Mutating an antibody Fv against a molybdopterin synthase sulfur carrier subunit

A histidine, with a ring able both to stack and to hydrogen-bond, sat between a serine and a glycine just past a helix of the target. That target was the molybdopterin synthase sulfur carrier subunit from Pseudomonadota, possibly just one domain of it, and the binder was an antibody Fv. Every structure and outcome here was computed, and none was measured.

Target sequence: MLQVDLSFDLQHFSHGLESLQIEAATVRELLEKLDIRFPGLSAKIQKDMAVTINGVIYEDALLEPIEDGSEIYFIPKISGG

Starting Fv: VH: QVQLVESGGGLVKPGGSLRLSCAASGFTFGNAWVSWVRQAPGKGLEWVGRILSKSNGFTTDYAAPVKGRFTFSRDDSKNTLYLQMSSLKTEDTALYYCTTYEAGKLEDEPPEDYWGQGTLVTVSS VL: DIQMTQSPSSLSASVGDRVTITCRASQSISRALNWYQQKPGKAPKFLIYAASYLQGGVPSRFRGSGSGTDFTLTISSLQPEDFATYYCQQTFDYPYTFGQGTKVEIK

Structure prediction before any mutation:
């Protein structure tokens, strides 16, 4: 199970849920499962957010593997100017 | 078991004020986002607004027809939400529900939706 | 604000009929759509979340479908307890607006 933390700006999609546990082996699978549960969340994340896996930031991470028990959170993407 | 009970409805003249309460039990009240929904007699459902948790600064959002006239507040020590209504109009006549939505913390937990029974507000001369 | 338009406003049907109710959003809401059932004198009952997922205890004759702007609630074989008013609600962005409702009446 992954520990997924939803930042305040994502909590509009979860109606206030701050974190959840979910199983996924890749970032793509994680985003698909999140969107089923919280429609629109994947599009928001892919547009505006970078994925952090155990403190490491991935701005283009869809195929990135995720180890079981990882901590996942999202931060705003750094604009390329 | 989750329970929401609204109270404080009644008859009031246009321009008057009224305070509704929503007493909550059976869940972690301090983390909940709570919405108010109203239904005029014989009409559909209308979202009125919401109040967020303490960790979200008790932020409130109101639907346009009530903004500036309605104020949400909460007292987490009493597990109670309040809707203060002022400058009431006849079009505010409705059954007022408080509702909350609880998404599950585990992948296989479906969300749960909780509604009170409603409290009737009648605005009439 | 996102406008939700239900069709039809009312319908008459017999037990055993297939009933279809549509809901259209004024802009894309992805799959952020709930369906509710309401009987007279009762609070609304949550039926379907995320456009197509049945809430616990909801009979399998209820089916939701759609994404984007066009959504459908289908009752495959109407039962006596299904005569009620049905509402869609978008949960994509506040205000979380409802459709105007569809009343399903006995023929």
């Amino acid at each position: 199970m992954l520990q997924v933390d939803l930042s305040f700006d994502l909590q509009h999609f979860s109606h206030g849920l701050e974190s959840l546990q979910i199983e996924a082996a890749t970032v793509r699978e994680l985003l698909e499962k999140l969107d089923i549960r919280f429609p629109g969340l994947s599009a928001k994340i892919q547009k505006d957010m970078a994925v952090t896996i155990n403190g490491v930031i991935y701005e283009d991470a869809l195929l990135e593997p995720i180890e079981d028990g990882s901590e996942i959170y999202f931060i705003p993407k750094i604009s390329g100017g | 078991q989750v329970q929401l009970v609204e109270s404080g409805g009644g008859l009031v003249k246009p321009g008057g004020s009224l305070r509704l309460s929503c007493a909550a039990s059976g869940f972690t009240f301090g983390n909940a986002w709570v919405s108010w929904v109203r239904q005029a007699p014989g009409k559909g459902l209308e979202w009125v607004g919401r109040i967020l948790s303490k960790s979200n600064g008790f932020t409130t959002d109101y639907a346009a027809p009530v903004k500036g006239r309605f104020t949400f507040s909460r007292d987490d020590s009493k597990n109670t939400l309040y809707l203060q209504m002022s400058s009431l109009k006849t079009e505010d006549t409705a059954l007022y529900y408080c509702t909350t939505y609880e998404a599950g913390k585990l992948e296989d937990e479906p969300p749960e939706d909780y509604w009170g029974q409603g409290t009737l507000v009648t605005v009439s001369s | 604000d996102i406008q939700m338009t239900q069709s039809p406003s009312s319908l008459s049907a017999s037990v055993g009929d297939r009933v279809t109710i549509t809901c259209r959003a004024s802009q894309s809401i992805s799959r952020a759509l709930n369906w509710y059932q309401q009987k007279p004198g009762k609070a609304p009952k949550f039926l379907i979340y995320a456009a197509s997922y049945l809430q616990g205890g909801v009979p399998s004759r209820f089916r939701g479908s759609g994404s984007g702007t066009d959504f459908t609630l289908t009752i495959s074989s109407l039962q006596p307890e299904d005569f009620a008013t049905y509402y869609c609600q978008q949960t994509f962005d506040y205000p979380y607006t409802f459709g105007q409702g569809t009343k399903v009446e006995i023929k």

Numbering ran sequentially along each chain. The prefixes H: and L: marked the heavy and light chains, and target residues had none. Each candidate was built on the best design so far, the incumbent, and compared with it. The starting Fv had no reliable pose, so its contacts were unknown.

The first candidate put bulky, uncharged side chains into CDR-H3 with H:G104Y and H:E107M. Where these mutations were made, predicted affinity slipped. No dependable pose emerged to explain why, and the starting Fv stayed.

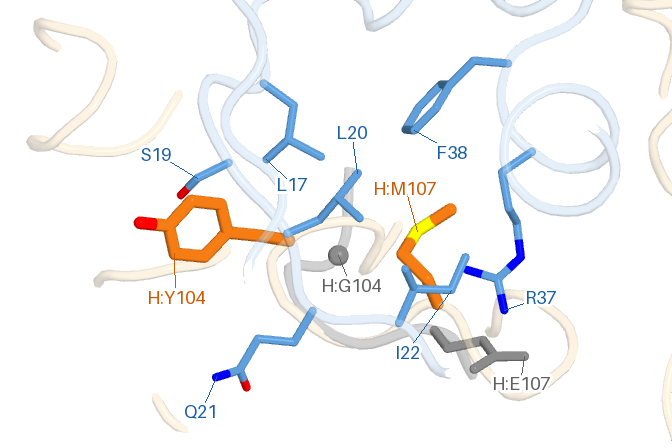
H:G104Y and H:E107M near target L17, Q21 and R37, with old side chains gray, new ones orange and target residues blue. Throughout, dashed lines are the polar contacts of just the one model drawn; only those that persist from model to model count as bonds in the text.

The next paired H:E107M with H:A103V, a branched replacement in the same loop. Its computed affinity, set against the incumbent, came out behind, again without a trustworthy pose. Both rejected candidates had removed the glutamate, a hint that it was useful.

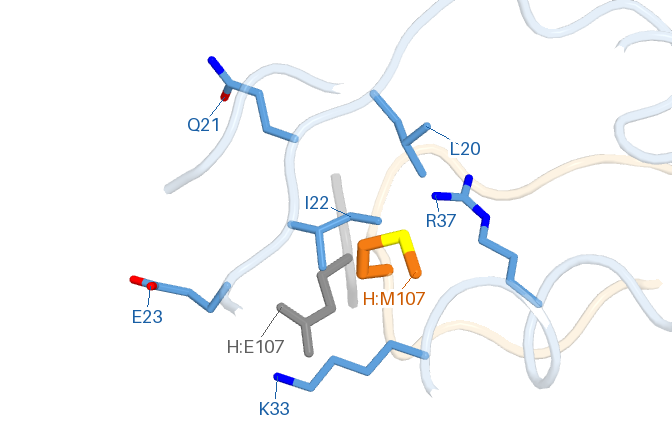
H:E107M with target Q21, I22, E23 and K33.

H:L52Y added an aromatic ring to CDR-H2, while H:A103G removed a methyl group from CDR-H3. Upon these mutations, the complex was predicted to form less readily. The pose remained unresolved, leaving no structural explanation, and the pair was dropped.

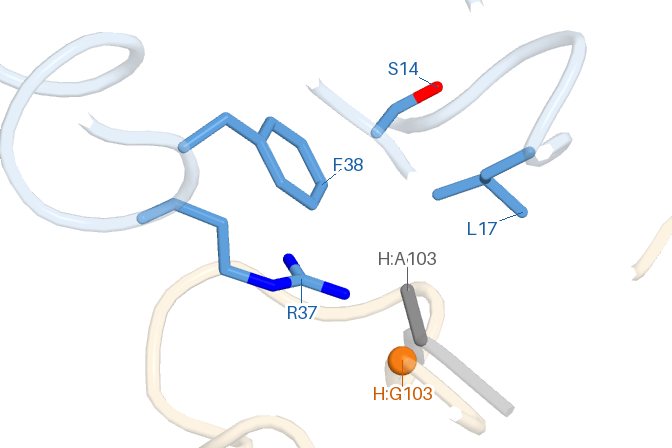
H:A103G with target S14, L17, R37 and F38.

H:Y101L in CDR-H3 and L:Y96S in CDR-L3 each removed a tyrosine. This variant's expected affinity sank below the incumbent's. Losing rings may have cost packing surface or loop support, but the placement was too uncertain to tell. Both tyrosines stayed.

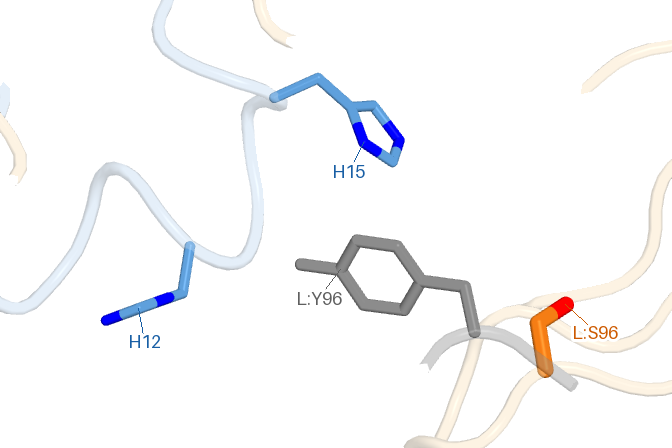
L:Y96S with target H12 and H15.

H:K105E and H:L106R reversed one charge in CDR-H3 and added a positive one next door. The variant's modelled grip was tighter than before, and it became the incumbent, now with a credible pose. H:E105 made a backbone-to-backbone hydrogen bond with Q21, on a target strand. H:R106 also hydrogen-bonded to Q21 and made a backbone hydrogen bond to R37. Together the mutations may have helped the loop lie along that strand.

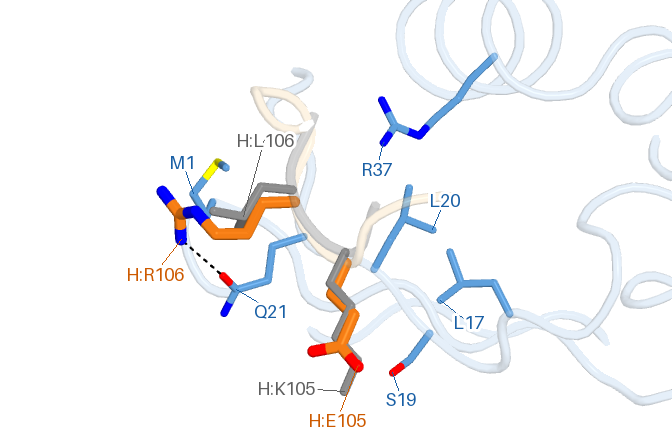
H:K105E and H:L106R with target L17, L20, Q21 and R37.

Next came L:S30Y in CDR-L1, where serine grazed D35, and L:Y53P in CDR-L2, where tyrosine packed against I36. With these mutations, predicted affinity was roughly preserved, so the incumbent stayed. L:Y30 only brushed A43 and L:P53 had no lasting contact, while L:A50 settled against P39. Either that gain offset the loss, or the packing on I36 mattered little.

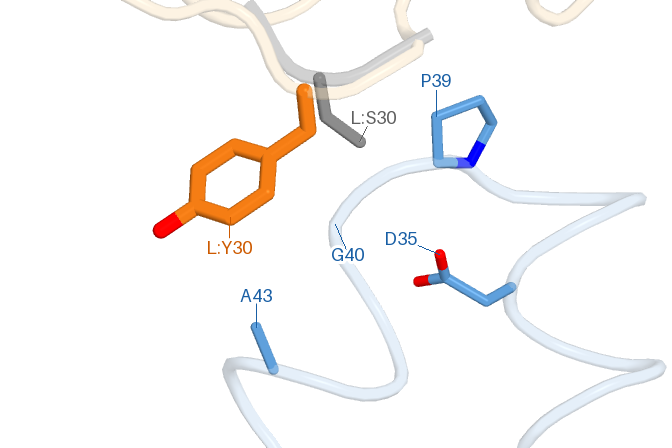
L:S30Y with target D35, P39, G40 and A43.

In CDR-L3, L:F92W and L:Y94P replaced rings that only skimmed G40 and H12, respectively. The variant's computed affinity came out ahead, and both mutations were kept. L:W92 packed against G40, whose lack of a side chain could let a broad ring approach closely. L:P94 made no steady contact but may have stiffened the loop. Meanwhile L:R31 gained a salt bridge with D35 and hydrogen bonds to the backbones of D35 and I36, so part of the benefit may have been indirect.

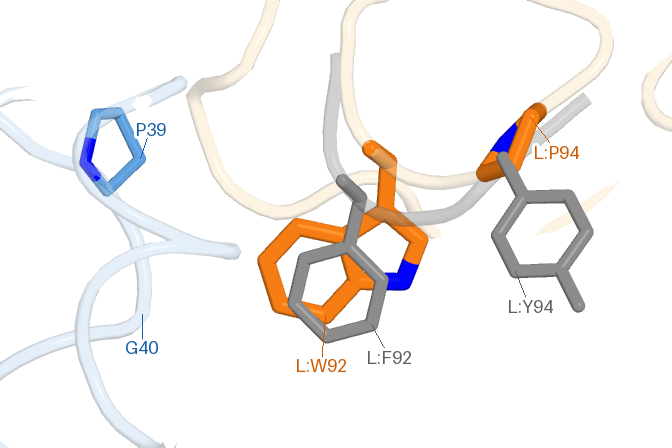
L:F92W and L:Y94P with target P39 and G40.

H:W33R replaced a CDR-H1 tryptophan that covered Q11, H12, H15 and G16, and H:E105K restored lysine at the position paired with Q21. Upon these mutations, the modelled complex formed far less readily. The candidate had no reliable pose and was discarded. Arginine was probably a poor substitute for the wide ring, though the lysine could also have been responsible.

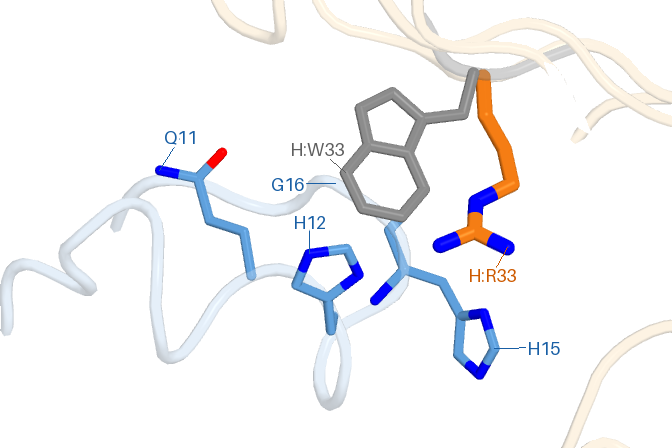
H:W33R, laid onto the earlier design's pose, with target Q11, H12, H15 and G16.

Another candidate combined H:E105K, again at the Q21 contact, with L:W92F, shrinking the ring against G40. Its affinity was predicted to sink far below the incumbent's, and again no firm pose remained. Phenylalanine at L:92 had supported a pose earlier, which cast more suspicion on the lysine, though it was never tested alone. Neither reversion was kept.

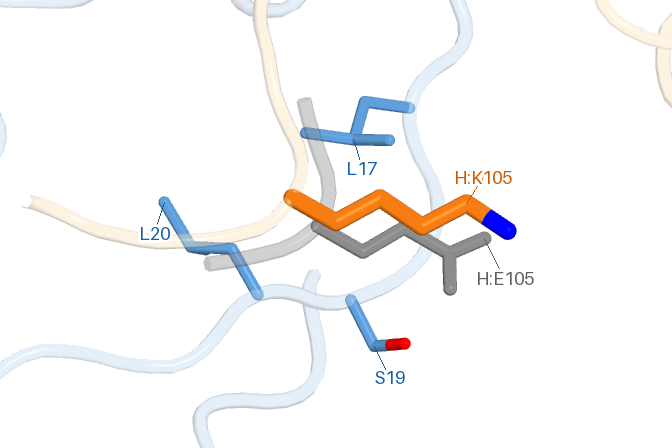
H:E105K with target L17, S19 and L20.

H:W33A cut away the ring over Q11, H12, H15 and G16, while H:R50V replaced a CDR-H2 arginine that made only glancing contact with H12. The predicted grip was far looser than before, with no convincing pose, and the incumbent stood. Losing the tryptophan's broad surface seemed the likelier cause, although the arginine might have supported neighbouring loops.

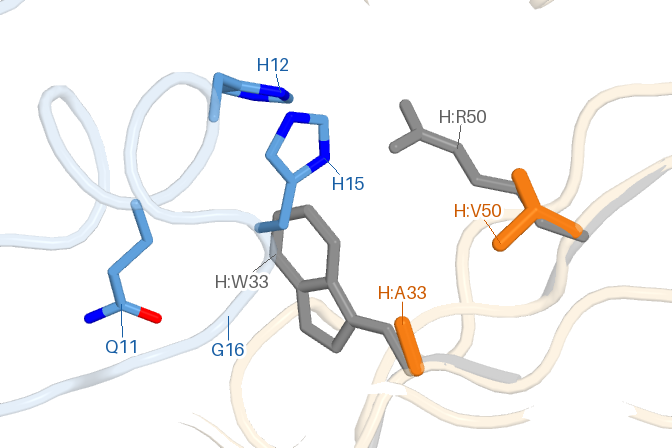
H:W33A and H:R50V, laid onto the earlier design's pose, with target Q11, H12, H15 and G16.

H:E105H and, in CDR-L3, L:T91W changed residues that made backbone hydrogen bonds to Q21 and H15, respectively. Where these mutations were made, predicted affinity climbed, giving a new incumbent. Both bonds survived, while H:H105 added packing against L17 and L:W91 against H15. The likely lesson was that a residue held through its backbone could take a ring and cover more surface. A negative charge at H:105 appeared unnecessary.

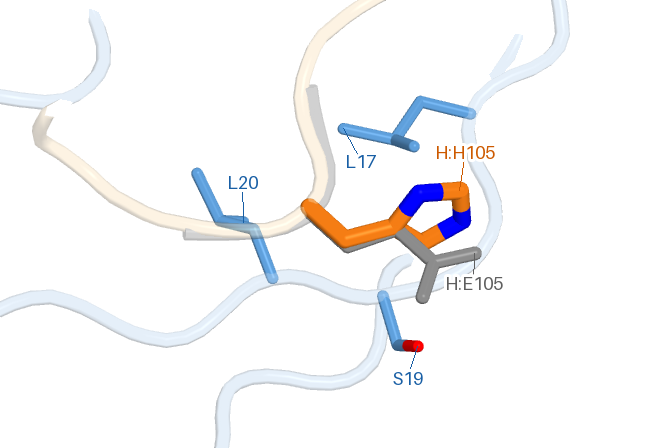
H:E105H with target L17, S19 and L20.

H:N56T altered a CDR-H2 asparagine that packed against F8 and hydrogen-bonded to Q11. With it came H:E109W in CDR-H3, at a backbone hydrogen bond to R37. The computed affinity came out far behind, and the pair was rejected. H:W109 kept its bond, but H:T56 lay against G16 instead of F8 and Q11, and H:W33 lost its packing on Q11, H12 and G16. Gains by H:R106 on Q21 and L:W91 on P39 apparently could not offset this disruption.

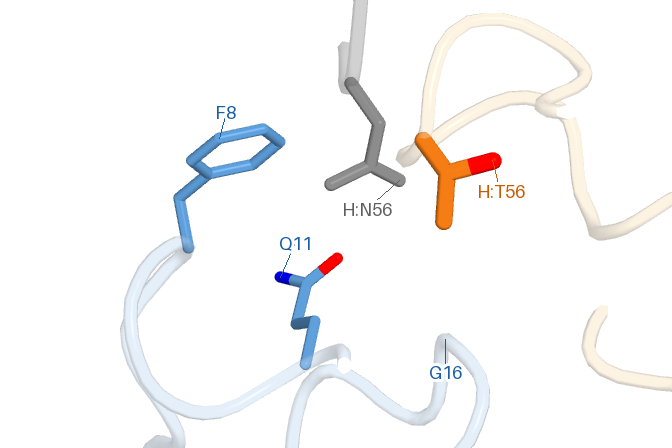
H:N56T with target F8, Q11 and G16.

H:W33Q revisited the tryptophan spanning Q11, H12, H15 and G16, this time with H:E107F. That glutamate packed against I22 and K33, formed a salt bridge with K33, and made hydrogen bonds involving backbone atoms with Q21, E23 and R37. Upon these mutations, the complex was predicted to form far less readily, so the incumbent remained. H:Q33 merely grazed H15. H:F107 kept the Q21 bond and packed against I22, K33 and R37, but lost the other polar links. Elsewhere, contacts with F8, F38 and L17 were lost as others appeared. Hydrophobic bulk probably could not replace the charged network, though the missing tryptophan confounded the comparison.

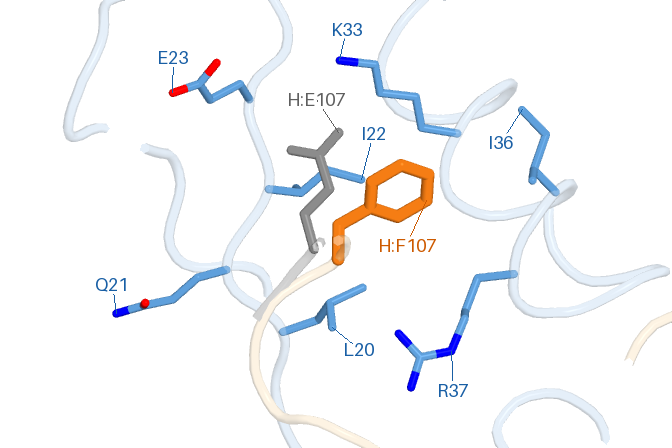
H:E107F with target Q21, I22, E23, K33 and R37.

H:N56V changed the asparagine contacting F8 and Q11, and L:D93Q changed a CDR-L3 aspartate that lightly touched H12. Expected affinity sank far below the incumbent's, and both were dropped. H:V56 packed against F8 and Q11 without the hydrogen bond, and L:Q93 made no stable contact. Despite new packing on H12 and I36, H:W33 lost Q11 and L:R31 lost its bonds to D35. Like threonine, valine branched near the backbone and lacked an amide, which may have unsettled this edge of the interface.

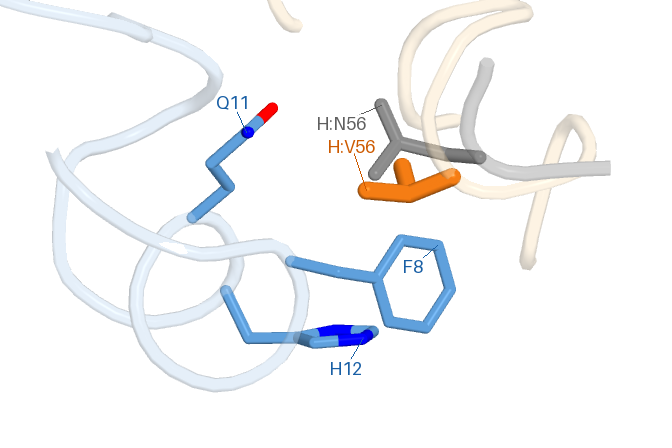
H:N56V with target F8, Q11 and H12.

H:A103M lengthened a CDR-H3 side chain resting against L17 and F38, while L:Y53N removed the ring against I36. The modelled grip was tighter than before, and both mutations were kept. H:M103 held L17 and F38, reached H15 and made a backbone hydrogen bond to R37, whereas L:N53 only brushed I36. Flexible methionine plausibly filled space that alanine had left open. Valine and glycine, tried earlier in paired candidates without a reliable pose, would have lacked that reach.

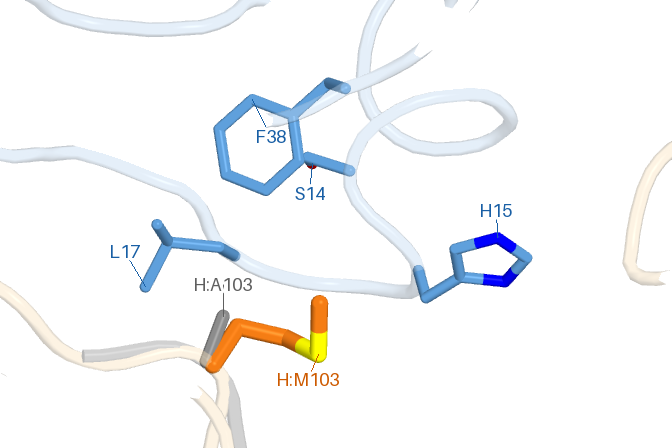
H:A103M with target S14, H15, L17 and F38.

That candidate was the best overall, with a confidently modelled interface and predicted binding far better than the start. It carried H:A103M, H:K105H, H:L106R, L:Y53N, L:T91W, L:F92W and L:Y94P.

Final Fv: VH: QVQLVESGGGLVKPGGSLRLSCAASGFTFGNAWVSWVRQAPGKGLEWVGRILSKSNGFTTDYAAPVKGRFTFSRDDSKNTLYLQMSSLKTEDTALYYCTTYEMGHREDEPPEDYWGQGTLVTVSS VL: DIQMTQSPSSLSASVGDRVTITCRASQSISRALNWYQQKPGKAPKFLIYAASNLQGGVPSRFRGSGSGTDFTLTISSLQPEDFATYYCQQWWDPPYTFGQGTKVEIK

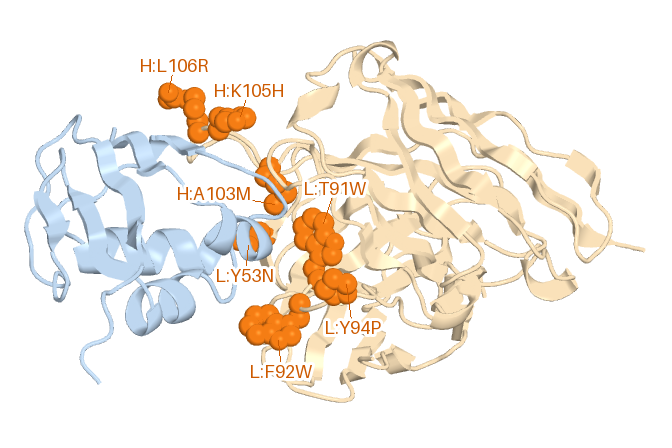
The final complex, with the target pale blue, the binder pale orange and side chains differing from the start as orange spheres.

Since mutations came in pairs, each position's share remained an inference. The predictions favored surrounding the target's H15 with large side chains: H:W33, L:W91, L:Y96 and H:M103, the last also covering L17 and F38. Along the strand, they favored backbone pairing with Q21, a histidine at H:105 against L17, H:R106 bonded to Q21, and H:E107 bridging to K33. On the light chain, they favored L:R31 opposite D35, small L:A32 and L:A50 against P39, and a broad ring at L:92 over G40, while the ring at L:53 seemed dispensable. Asparagine was preferred at H:56 beside F8, although its bond to Q11 was absent from the final model. The predictions argued against replacing H:W33, putting hydrophobic residues at H:107 or threonine or valine at H:56, and returning lysine to H:105.